# Fitting antibody loops to an acidic helical surface

How can an antibody bury the nonpolar side chains of a small helical protein when carboxylates lie all around them? That was the problem posed by this site on a YozE SAM-like domain-containing protein from Sphingomonadales.

Target sequence: MPDTNDPESYLRKREPFGRWLIAQRDRGDWVDDLANAARGDRTFPKDGDPEAVRAHLRAQQADGDVFQAVDDAETDWLSY

Starting antibody Fv: VH: QVQLVQSGAEVKKPGASVKVSCKASGYTSNPYDIHWVRQAPGQGLEWMGRINPDDGNTKYAPRLQDRVTMTRDTSTSTVYMELSSLRSEDTAVYYCARQVYSITNFGSGLDYWGQGTTVTVSS VL: DVVMTQSPLSLPVTLGQPASISCKSSQSLVYGEGTILLNWFQQRPGQSPRRLIYKASNRDSGVPDRFSGSGSGTDFTLKISRVEAEDVGVYYCMQNYKSPLTFGQGTRLEIK

Computed backbone of the complex, before any changes:
């Protein structure tokens, strides 16, 4: 109920997955490696959802292990 | 071809500091971290830490974190490792090594190593 | 820290014979559906380490096919099918599963 008097609470969305992902570091897991790779990719879909990121990675012929890191990141992003 | 070229050998007294450089040259399309690994005479390899040369983010081995500092100069593609309060047991060859972050070679570790820099600490 | 234990520490081998080096980790190095974050390095006398194997079983470019890596969970093996004179050196396993990165103690391979 605290959000009923804040008109921006209905418009607030969680950060786009792509932007959230590229900010990840020092987690101690492979999401760090994915985030490091994504920061160096000028075409990375920073405003994209998880499926946009997956489509981008498929188009670049990413190693299959990358998609496990995307799954892990999406799980954490959805709980954010 | 990527090369990591390190500064020359150093002789230091106990209590001094040493600063070793590692210059990355050659073409790379992928981001990378530079790690530092040392090897005392006749001994194995000890990880000291790593630095991201683009943003300066560092992580140090806990046993060394009070004495080690890593920095970079983005204009020359060079990173530095400084070890302070030197002791005789810091006598070692100091290596820099690269970890590339590539989606087509994901999870790969230290693929290229510098030539090593001998640091001798003697009274 | 992940402790990496190699055996043997000294390995004399007759030219042309096989060699086998064991590396054990204090915890599983498996990520996801089976990716193993274990690397093998060769250090020839007077040289920097050179990566031979990454992700437990993948040979680096230019590494002869007589080198192979295998293993599961916490137990890993580097094999050389026929030792050549140029294989003399010290071999290290390393885990890149979690920070800090840690190495085995090294296995010195010598021709007897």
């Amino acid at each position: 109920m605290p959000d009923t008097n804040d008109p921006e609470s209905y418009l607030r969305k969680r950060e786009p997955f792509g932007r959230w992902l590229i900010a990840q570091r020092d987690r101690g897991d492979w999401v760090d490696d994915l985030a490091n790779a994504a920061r160096g990719d000028r075409t990375f879909p920073k405003d994209g959802d998880p499926e946009a990121v997956r489509a981008h990675l498929r188009a670049q012929q990413a190693d299959g292990d990358v998609f496990q890191a995307v799954d892990d990141a999406e799980t954490d992003w959805l709980s954010y | 071809q990527v090369q990591l070229v390190q500064s020359g050998a150093e002789v230091k007294k106990p209590g001094a500091s040493v600063k070793v450089s590692c210059k990355a040259s050659g073409y790379t399309s992928n981001p990378y971290d530079i790690h530092w690994v040392r090897q005392a005479p006749g001994q194995g390899l000890e990880w000291m830490g790593r630095i991201n040369p683009d943003d300066g983010n560092t992580k140090y081995a806990p046993r060394l974190q009070d004495r080690v500092t890593m920095t970079r100069d983005t204009s020359t593609s060079t990173v530095y490792m400084e070890l302070s309060s030197l002791r005789s047991e810091d006598t070692a060859v100091y290596y820099c090594a690269r970890q590339v972050y590539s989606i087509t070679n994901f999870g790969s570790g230290l693929d290229y190593w510098g030539q090593g820099t001998t640091v001798t600490v003697s009274s | 820290d992940v402790v990496m234990t190699q055996s043997p520490l000294s390995l004399p081998v007759t030219l042309g014979q096989p060699a086998s080096i064991s590396c054990k980790s204090s915890q599983s190095l498996v990520y996801g559906e089976g990716t193993i974050l274990l690397n093998w390095f060769q250090q020839r006398p007077g040289q920097s380490p050179r990566r031979l194997i990454y992700k437990a079983s993948n040979r680096d470019s230019g590494v002869p096919d007589r080198f192979s890596g295998s293993g599961s969970g916490t137990d890993f093996t580097l094999k050389i099918s026929r030792v050549e004179a140029e294989d003399v050196g010290v071999y290290y396993c390393m885990q890149n599963y979690k920070s800090p990165l840690t190495f085995g103690q090294g296995t010195r391979l010598e021709i007897k």

Numbering is sequential along each chain. All structures and outcomes were computed, so statements about binding describe predicted interface quality and rest on no experiment.

At the start, heavy CDR-H3 lay against the target's helices, light CDR-L1 gathered around target Trp30, and heavy CDR-H2 formed salt bridges with target Arg25 and Asp26. A script chose the swaps, and each variant was compared with its parent, the best design up to that point.

## Heavy F106M / light Y31N

Heavy Phe106 sat among target Trp30, Leu34, Val66, Ala69 and nearby aspartates, while light Tyr31 touched target Trp30 and hydrogen-bonded to Asp72. The variant ranked far lower. The model could not place it reliably. Losing two rings probably cost packing, though their shares could not be separated.

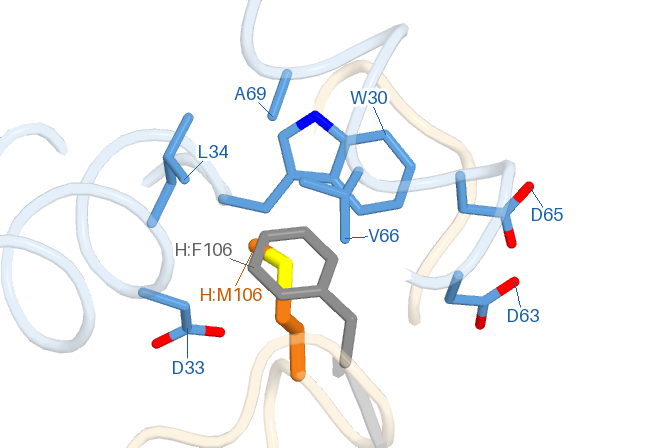
Heavy F106M is shown with the old side chain gray, the new one orange, and target residues including Trp30, Leu34 and Val66 blue. The close-ups each come from a single predicted structure, whose polar contacts are dashed; only those that persist from model to model count as bonds in the text.

## Heavy Y101N / light L37V

Heavy Tyr101 lay across target Asp33, Asn36 and Ala37, and light Leu37 leaned on target Trp30. These swaps were predicted to diminish binding sharply. No dependable pose emerged, perhaps because the shorter side chains covered too little surface.

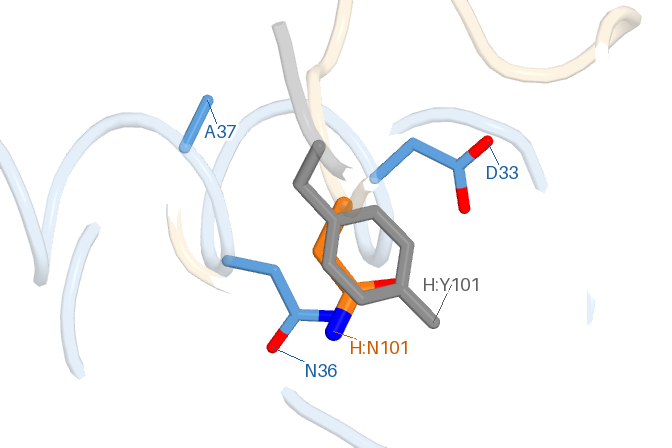
Heavy Y101N is overlaid on the parent's pose beside target Asp33, Asn36 and Ala37.

## Heavy Y101R/T104R

Arginines replaced heavy Tyr101, which covered target Asp33, Asn36 and Ala37, and heavy Thr104, which grazed target Gln60, Gln61 and Asp63. By the model, this variant was much less likely to bind. Its placement was uncertain, suggesting that added positive charge was not enough to suit this acidic site.

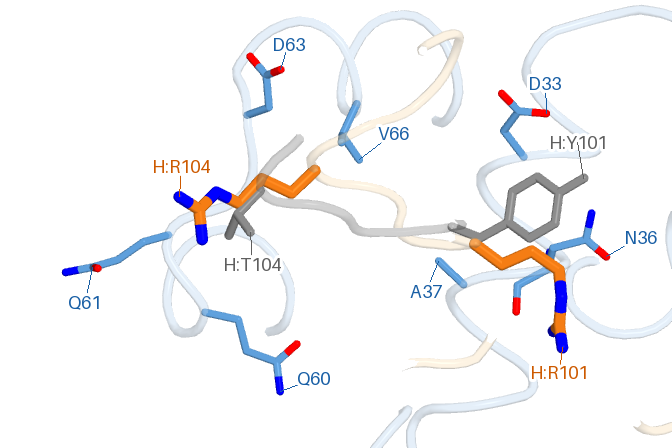
Heavy Y101R/T104R is superimposed on the parent's pose near target Asp33, Asn36, Gln61 and Asp63.

## Heavy I103W/T104I / light L37R

Heavy Ile103 touched target Leu57, Gln60 and Ala62, heavy Thr104 made only glancing contact, and light Leu37 met target Trp30. The modelled interface improved, and this variant became the parent.

Heavy Trp103 kept the old contacts, including a backbone hydrogen bond with target Asp63. It also reached target Leu34, Ala37, Ala38, Phe44 and Val66 and hydrogen-bonded to Asp41. An indole offers a broad nonpolar face and an NH donor, a plausible match for a pocket containing a carboxylate. Light Arg37 stayed against target Trp30 and added a salt bridge to target Asp33, while heavy Ile104 remained peripheral. Both the pocket filling and the charge pair may have helped.

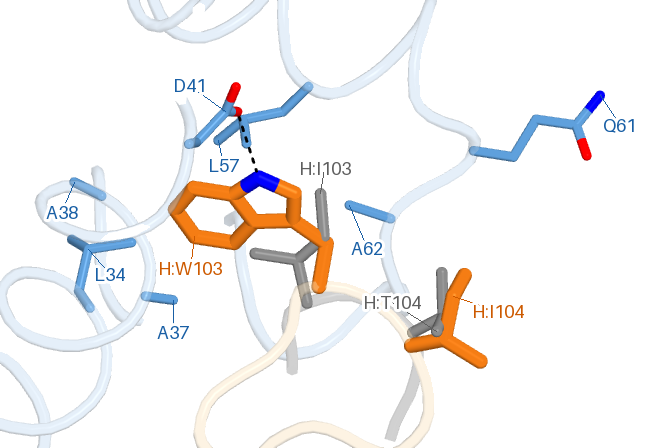
Heavy I103W/T104I appears with target Leu34, Ala38, Asp41, Leu57 and Gln61.

## Heavy W103R

Heavy Trp103 filled the pocket lined by target Leu34, Phe44, Leu57 and Val66. With arginine there, the design was expected to be a far weaker binder. The model found no convincing pose. Although arginine could in principle pair with target Asp41, burying its charge among nonpolar groups was probably too costly.

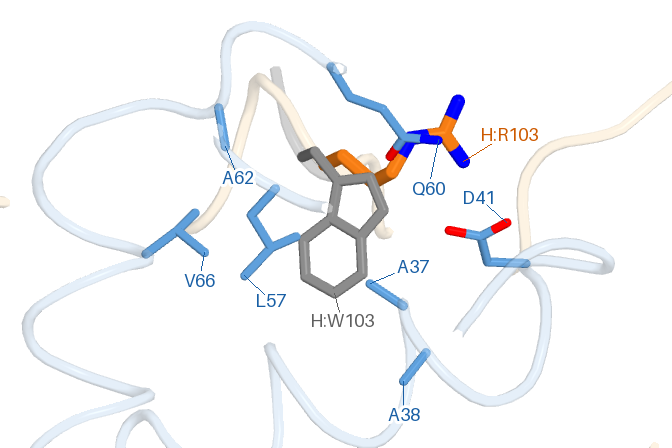
Heavy W103R is drawn among target Ala37, Asp41, Leu57 and Val66.

## Heavy S102Y

Heavy Ser102 only brushed target Ala37. The tyrosine variant ranked lower. Its ring found no lasting partner, although heavy Tyr101 gained a hydrogen bond to target Asn36 and heavy Asn57 gained contact with target Arg25. These contacts did not explain the decline.

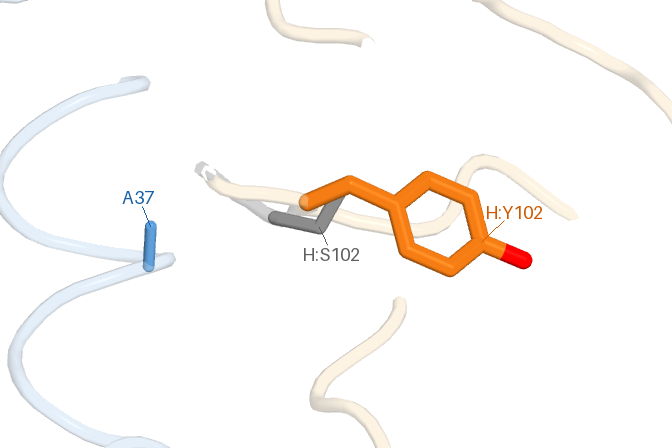
Heavy S102Y is shown near target Ala37.

## Light E33N/T35I

Light Glu33 rested on target Gln68, while light Thr35 touched target Trp30 and hydrogen-bonded to Asp65. The pair was predicted to boost binding and was carried forward. Light Asn33 made a backbone hydrogen bond with target Gln68, and light Ile35 spanned target Trp30, Asp65 and Gln68 without threonine's hydrogen bond. Wider nonpolar contact, removal of a negative charge near an acidic surface, or both could account for the gain.

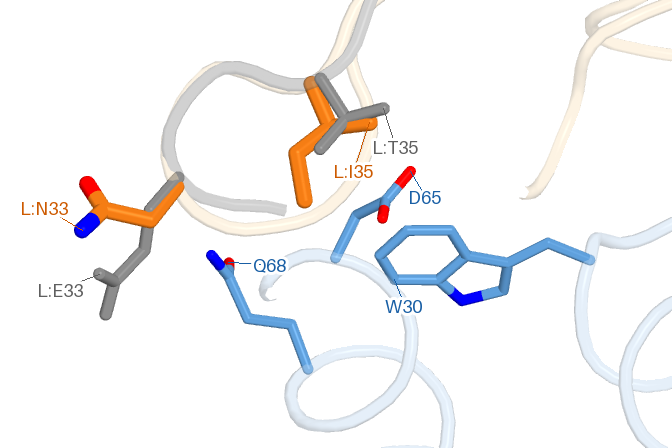
Light E33N/T35I appears beside target Trp30, Asp65 and Gln68.

## Heavy D33G / light K55N

Heavy Asp33 scarcely reached target Asn36, whereas light Lys55 formed salt bridges with target Asp63 and Asp65. The modelled interface deteriorated severely. Neither new residue held a steady contact, and heavy Phe106 lost its packing against target Asp65. The missing salt bridges were a likely cause, though glycine may also have loosened CDR-H1.

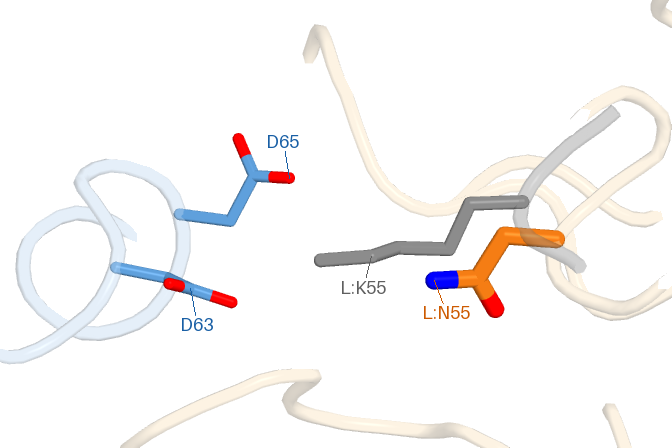
Light K55N is shown with target Asp63 and Asp65.

## Heavy S108R

Heavy Ser108 had no persistent contact with the target. The arginine variant ranked higher and became the parent. Heavy Arg108 made no steady contact either. Elsewhere, light Ser99 gained a backbone hydrogen bond with target Gly28, while heavy Asn105 and Phe106 lost theirs to target Asp63. The contacts left the gain unexplained, although long-range attraction or a shift in the loop was possible.

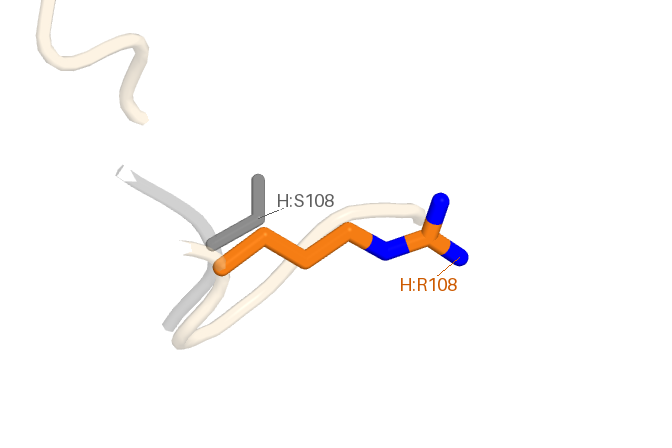
Heavy S108R is shown with no target residue near enough to draw.

## Heavy Y101R

This swap removed only the ring of heavy Tyr101, which lay over target Asp33, Asn36 and Ala37. The model judged the variant less likely to bind. Heavy Arg101 touched target Asn36 and hydrogen-bonded to its backbone, but formed no salt bridge. Heavy Arg50 and Asp55 lost their bridges to target Asp26 and Arg25, with heavy Lys59 taking over the former. The flat ring probably seated the helix better than a flexible chain did.

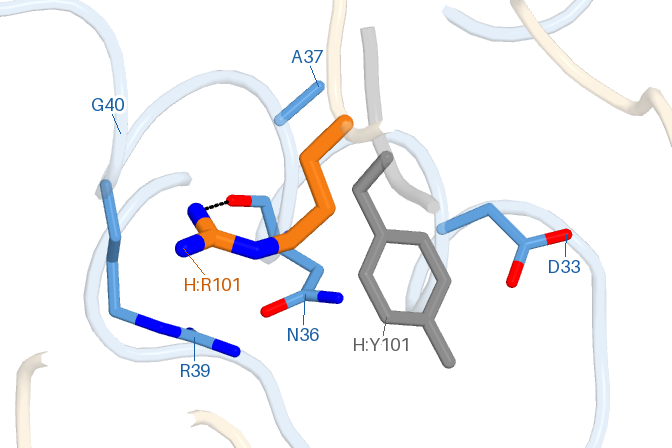
Heavy Y101R is drawn alongside target Asp33, Asn36, Ala37, Arg39 and Gly40.

## Heavy W103I / light I35V/R37F

Heavy Trp103 occupied the pocket, light Ile35 and Arg37 both touched target Trp30, and the arginine also paired with target Asp33. Predicted binding diminished greatly, and no pose could be trusted. Isoleucine at heavy 103 had been tolerated in the starting design, so the loss may have reflected several weakened contacts together.

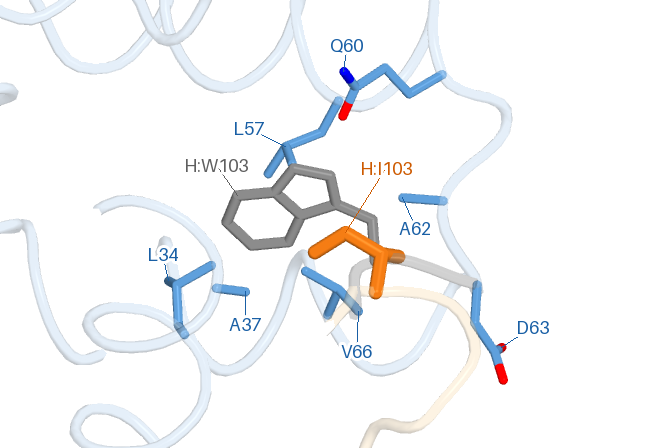
Heavy W103I appears among target Leu34, Ala37, Leu57 and Val66.

## Light N33L/K55N

Light Asn33 had a backbone hydrogen bond with target Gln68, and light Lys55 bridged target Asp63 and Asp65. This variant was expected to be a weaker binder. Light Leu33 kept the backbone bond and added packing against target Gln68, but light Asn55 again found no partner. Both variants carrying K55N had lost ground, which implicated the salt bridges without isolating them.

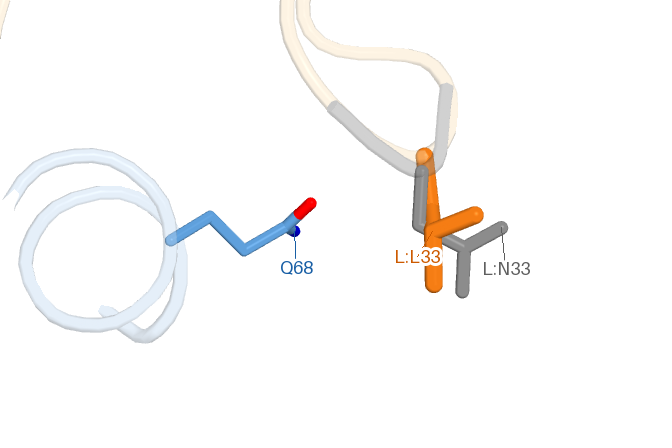
Light N33L is shown next to target Gln68.

## Light K98Y

Light Lys98 lay just within reach of target Gly28. With tyrosine, the modelled interface deteriorated. The ring made no stable contact, light Ser99 lost its backbone bond with target Gly28, and light Arg37 came off target Trp30. The swap may have disturbed the loop or removed a useful positive charge.

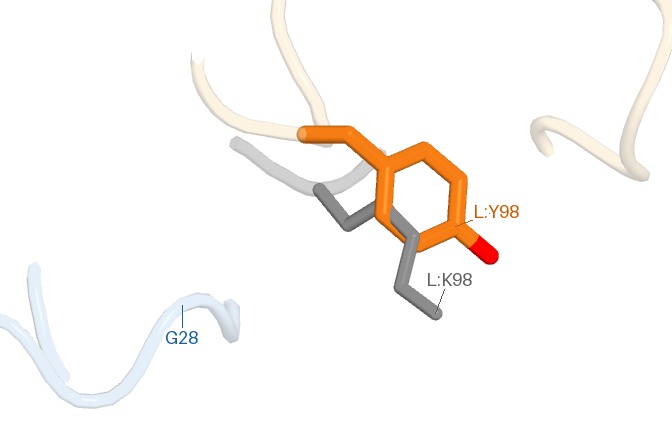
Light K98Y is drawn near target Gly28.

## Heavy Y101I/I104S / light Y97W

Heavy Tyr101 covered target Asp33, Asn36 and Ala37. Heavy Ile104 skimmed target Gln60, Gln61 and Asp63, as light Tyr97 did target Gly28 and Asp29. The variant ranked far below the parent. Light Trp97 reached target Trp30, but heavy Ile101 missed target Asp33, and hydrogen bonds to the target backbone at Gly28 and Trp30 disappeared, as did the heavy Arg50 salt bridge. Those losses seemingly outweighed the new contacts.

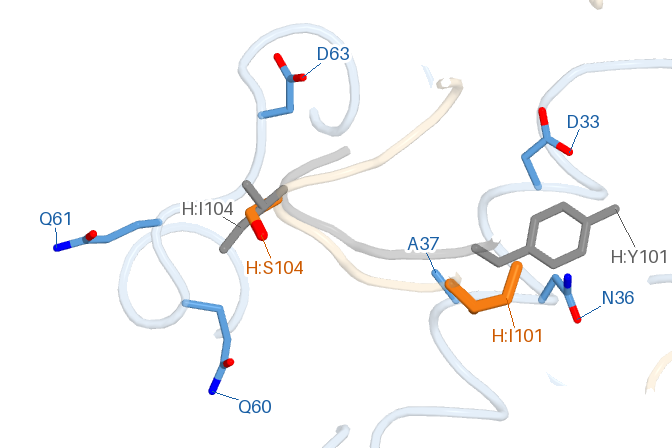
Heavy Y101I/I104S appears with target Asp33, Asn36, Ala37, Gln61 and Asp63.

## Heavy F106I

Heavy Phe106 nestled against target Asp33, Leu34, Asp65, Val66 and Ala69. Isoleucine made the design much less likely to bind, by the model. It no longer reached target Asp65 or Ala69, and heavy Tyr101 slipped off target Asp33 and Ala37. Hydrophobicity alone appeared insufficient here without the reach and flat shape of the ring.

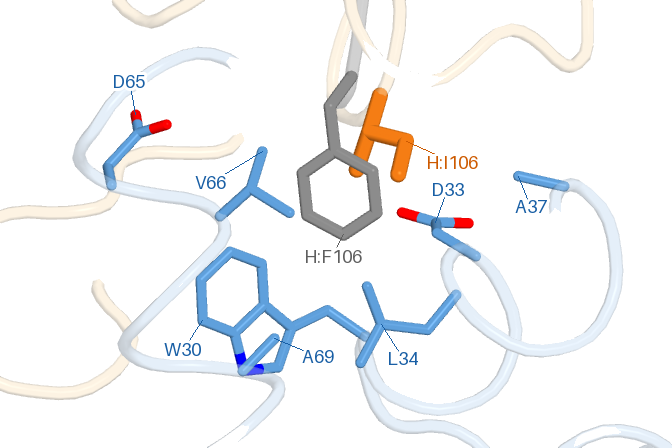
Heavy F106I is shown among target Asp33, Leu34, Asp65, Val66 and Ala69.

## Heavy Y101H / light I35Q

Heavy Tyr101 contacted target Asp33, Asn36 and Ala37, while light Ile35 contacted target Trp30, Asp65 and Gln68. The swaps were predicted to diminish binding. Heavy His101 retained only target Asn36. Light Gln35 hydrogen-bonded to target Asp65 but lost its packing on Gln68. New polar bonds apparently did not repay the reduced coverage.

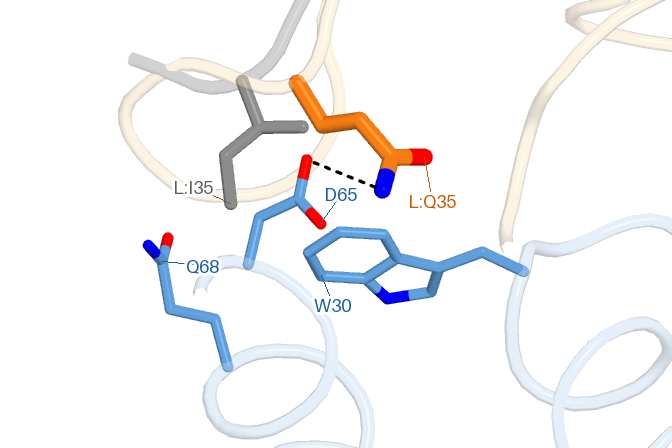
Light I35Q is drawn beside target Trp30, Asp65 and Gln68.

## Heavy Y101R / light G32T

Heavy Tyr101 lay along the target helix, and light Gly32 grazed target Trp30 and Gln68. This combination ranked far lower. Heavy Arg101 touched only target Asn36, light Thr32 had no steady partner, and the heavy Arg50 and Asp55 salt bridges were again lost. The drop exceeded that for Y101R alone, suggesting an added cost from threonine, perhaps through restricting the backbone.

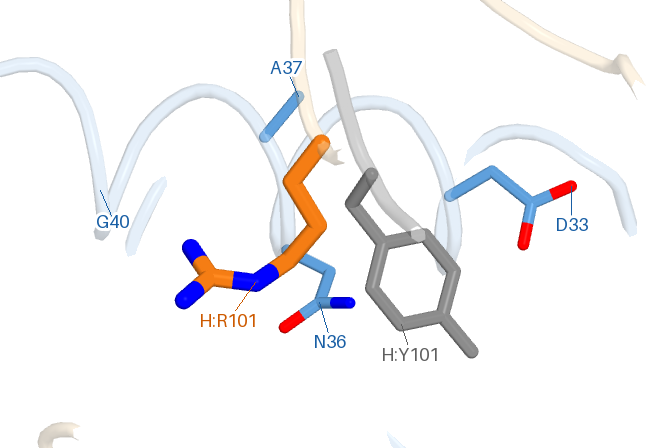
Heavy Y101R appears with target Asp33, Asn36, Ala37 and Gly40.

## Light Y31W

Light Tyr31 rested against target Trp30 and hydrogen-bonded to its backbone. The tryptophan variant was expected to be a weaker binder. Light Trp31 touched target Asp29 and Trp30 but lacked that hydrogen bond, and light Ser99 lost its bond with target Gly28. Well-placed polar bonds probably mattered more here than a larger ring.

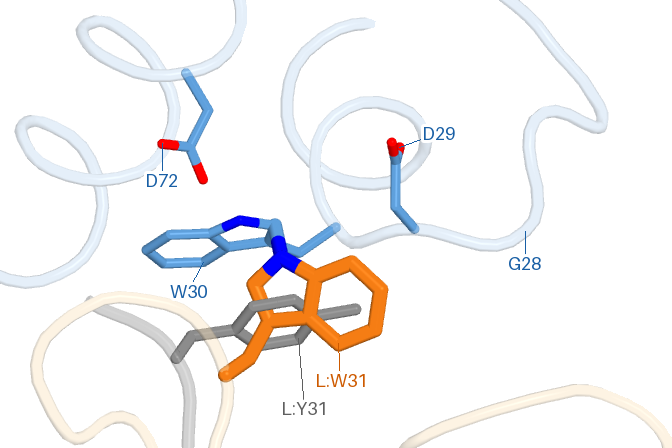
Light Y31W is shown near target Gly28, Asp29, Trp30 and Asp72.

## The final design

The best design carried heavy I103W/T104I/S108R and light E33N/T35I/L37R. It ranked far higher than the start, and its interface was predicted with confidence.

Final sequence: VH: QVQLVQSGAEVKKPGASVKVSCKASGYTSNPYDIHWVRQAPGQGLEWMGRINPDDGNTKYAPRLQDRVTMTRDTSTSTVYMELSSLRSEDTAVYYCARQVYSWINFGRGLDYWGQGTTVTVSS VL: DVVMTQSPLSLPVTLGQPASISCKSSQSLVYGNGIIRLNWFQQRPGQSPRRLIYKASNRDSGVPDRFSGSGSGTDFTLKISRVEAEDVGVYYCMQNYKSPLTFGQGTRLEIK

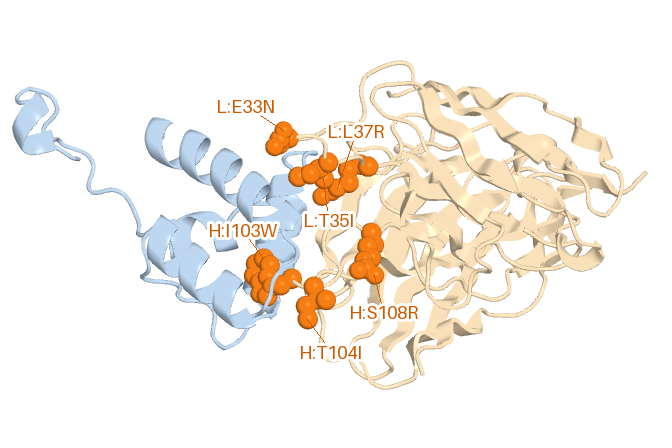
The whole final complex is shown with the target pale blue, the binder pale orange and the side chains that differ from the start as orange spheres.

## What this target wants from a binder

The predictions favored an aromatic core in heavy CDR-H3: tryptophan at 103 to fill the nonpolar pocket and hydrogen-bond to target Asp41, phenylalanine at 106 to reach from target Leu34 to Ala69, and tyrosine at 101 to cover the adjoining helix.

Around target Trp30, they favored light Tyr31 for packing and a hydrogen bond, light Ile35 for nonpolar contact, and light Arg37 for packing plus a salt bridge to target Asp33. Neutral light Asn33 met target Gln68. The swaps at light 33, 35 and 37 arrived in combinations, so their separate contributions remained uncertain.

At the edges, the preferred design paired light Lys55 with target Asp63 and Asp65, heavy Arg50 with target Asp26, and heavy Asp55 with target Arg25. Heavy Arg108 was favored despite making no steady contact.

The model disfavored trading the core rings for smaller or charged side chains, combinations that removed light Lys55, and bulkier rings at heavy 102, light 31 or light 98.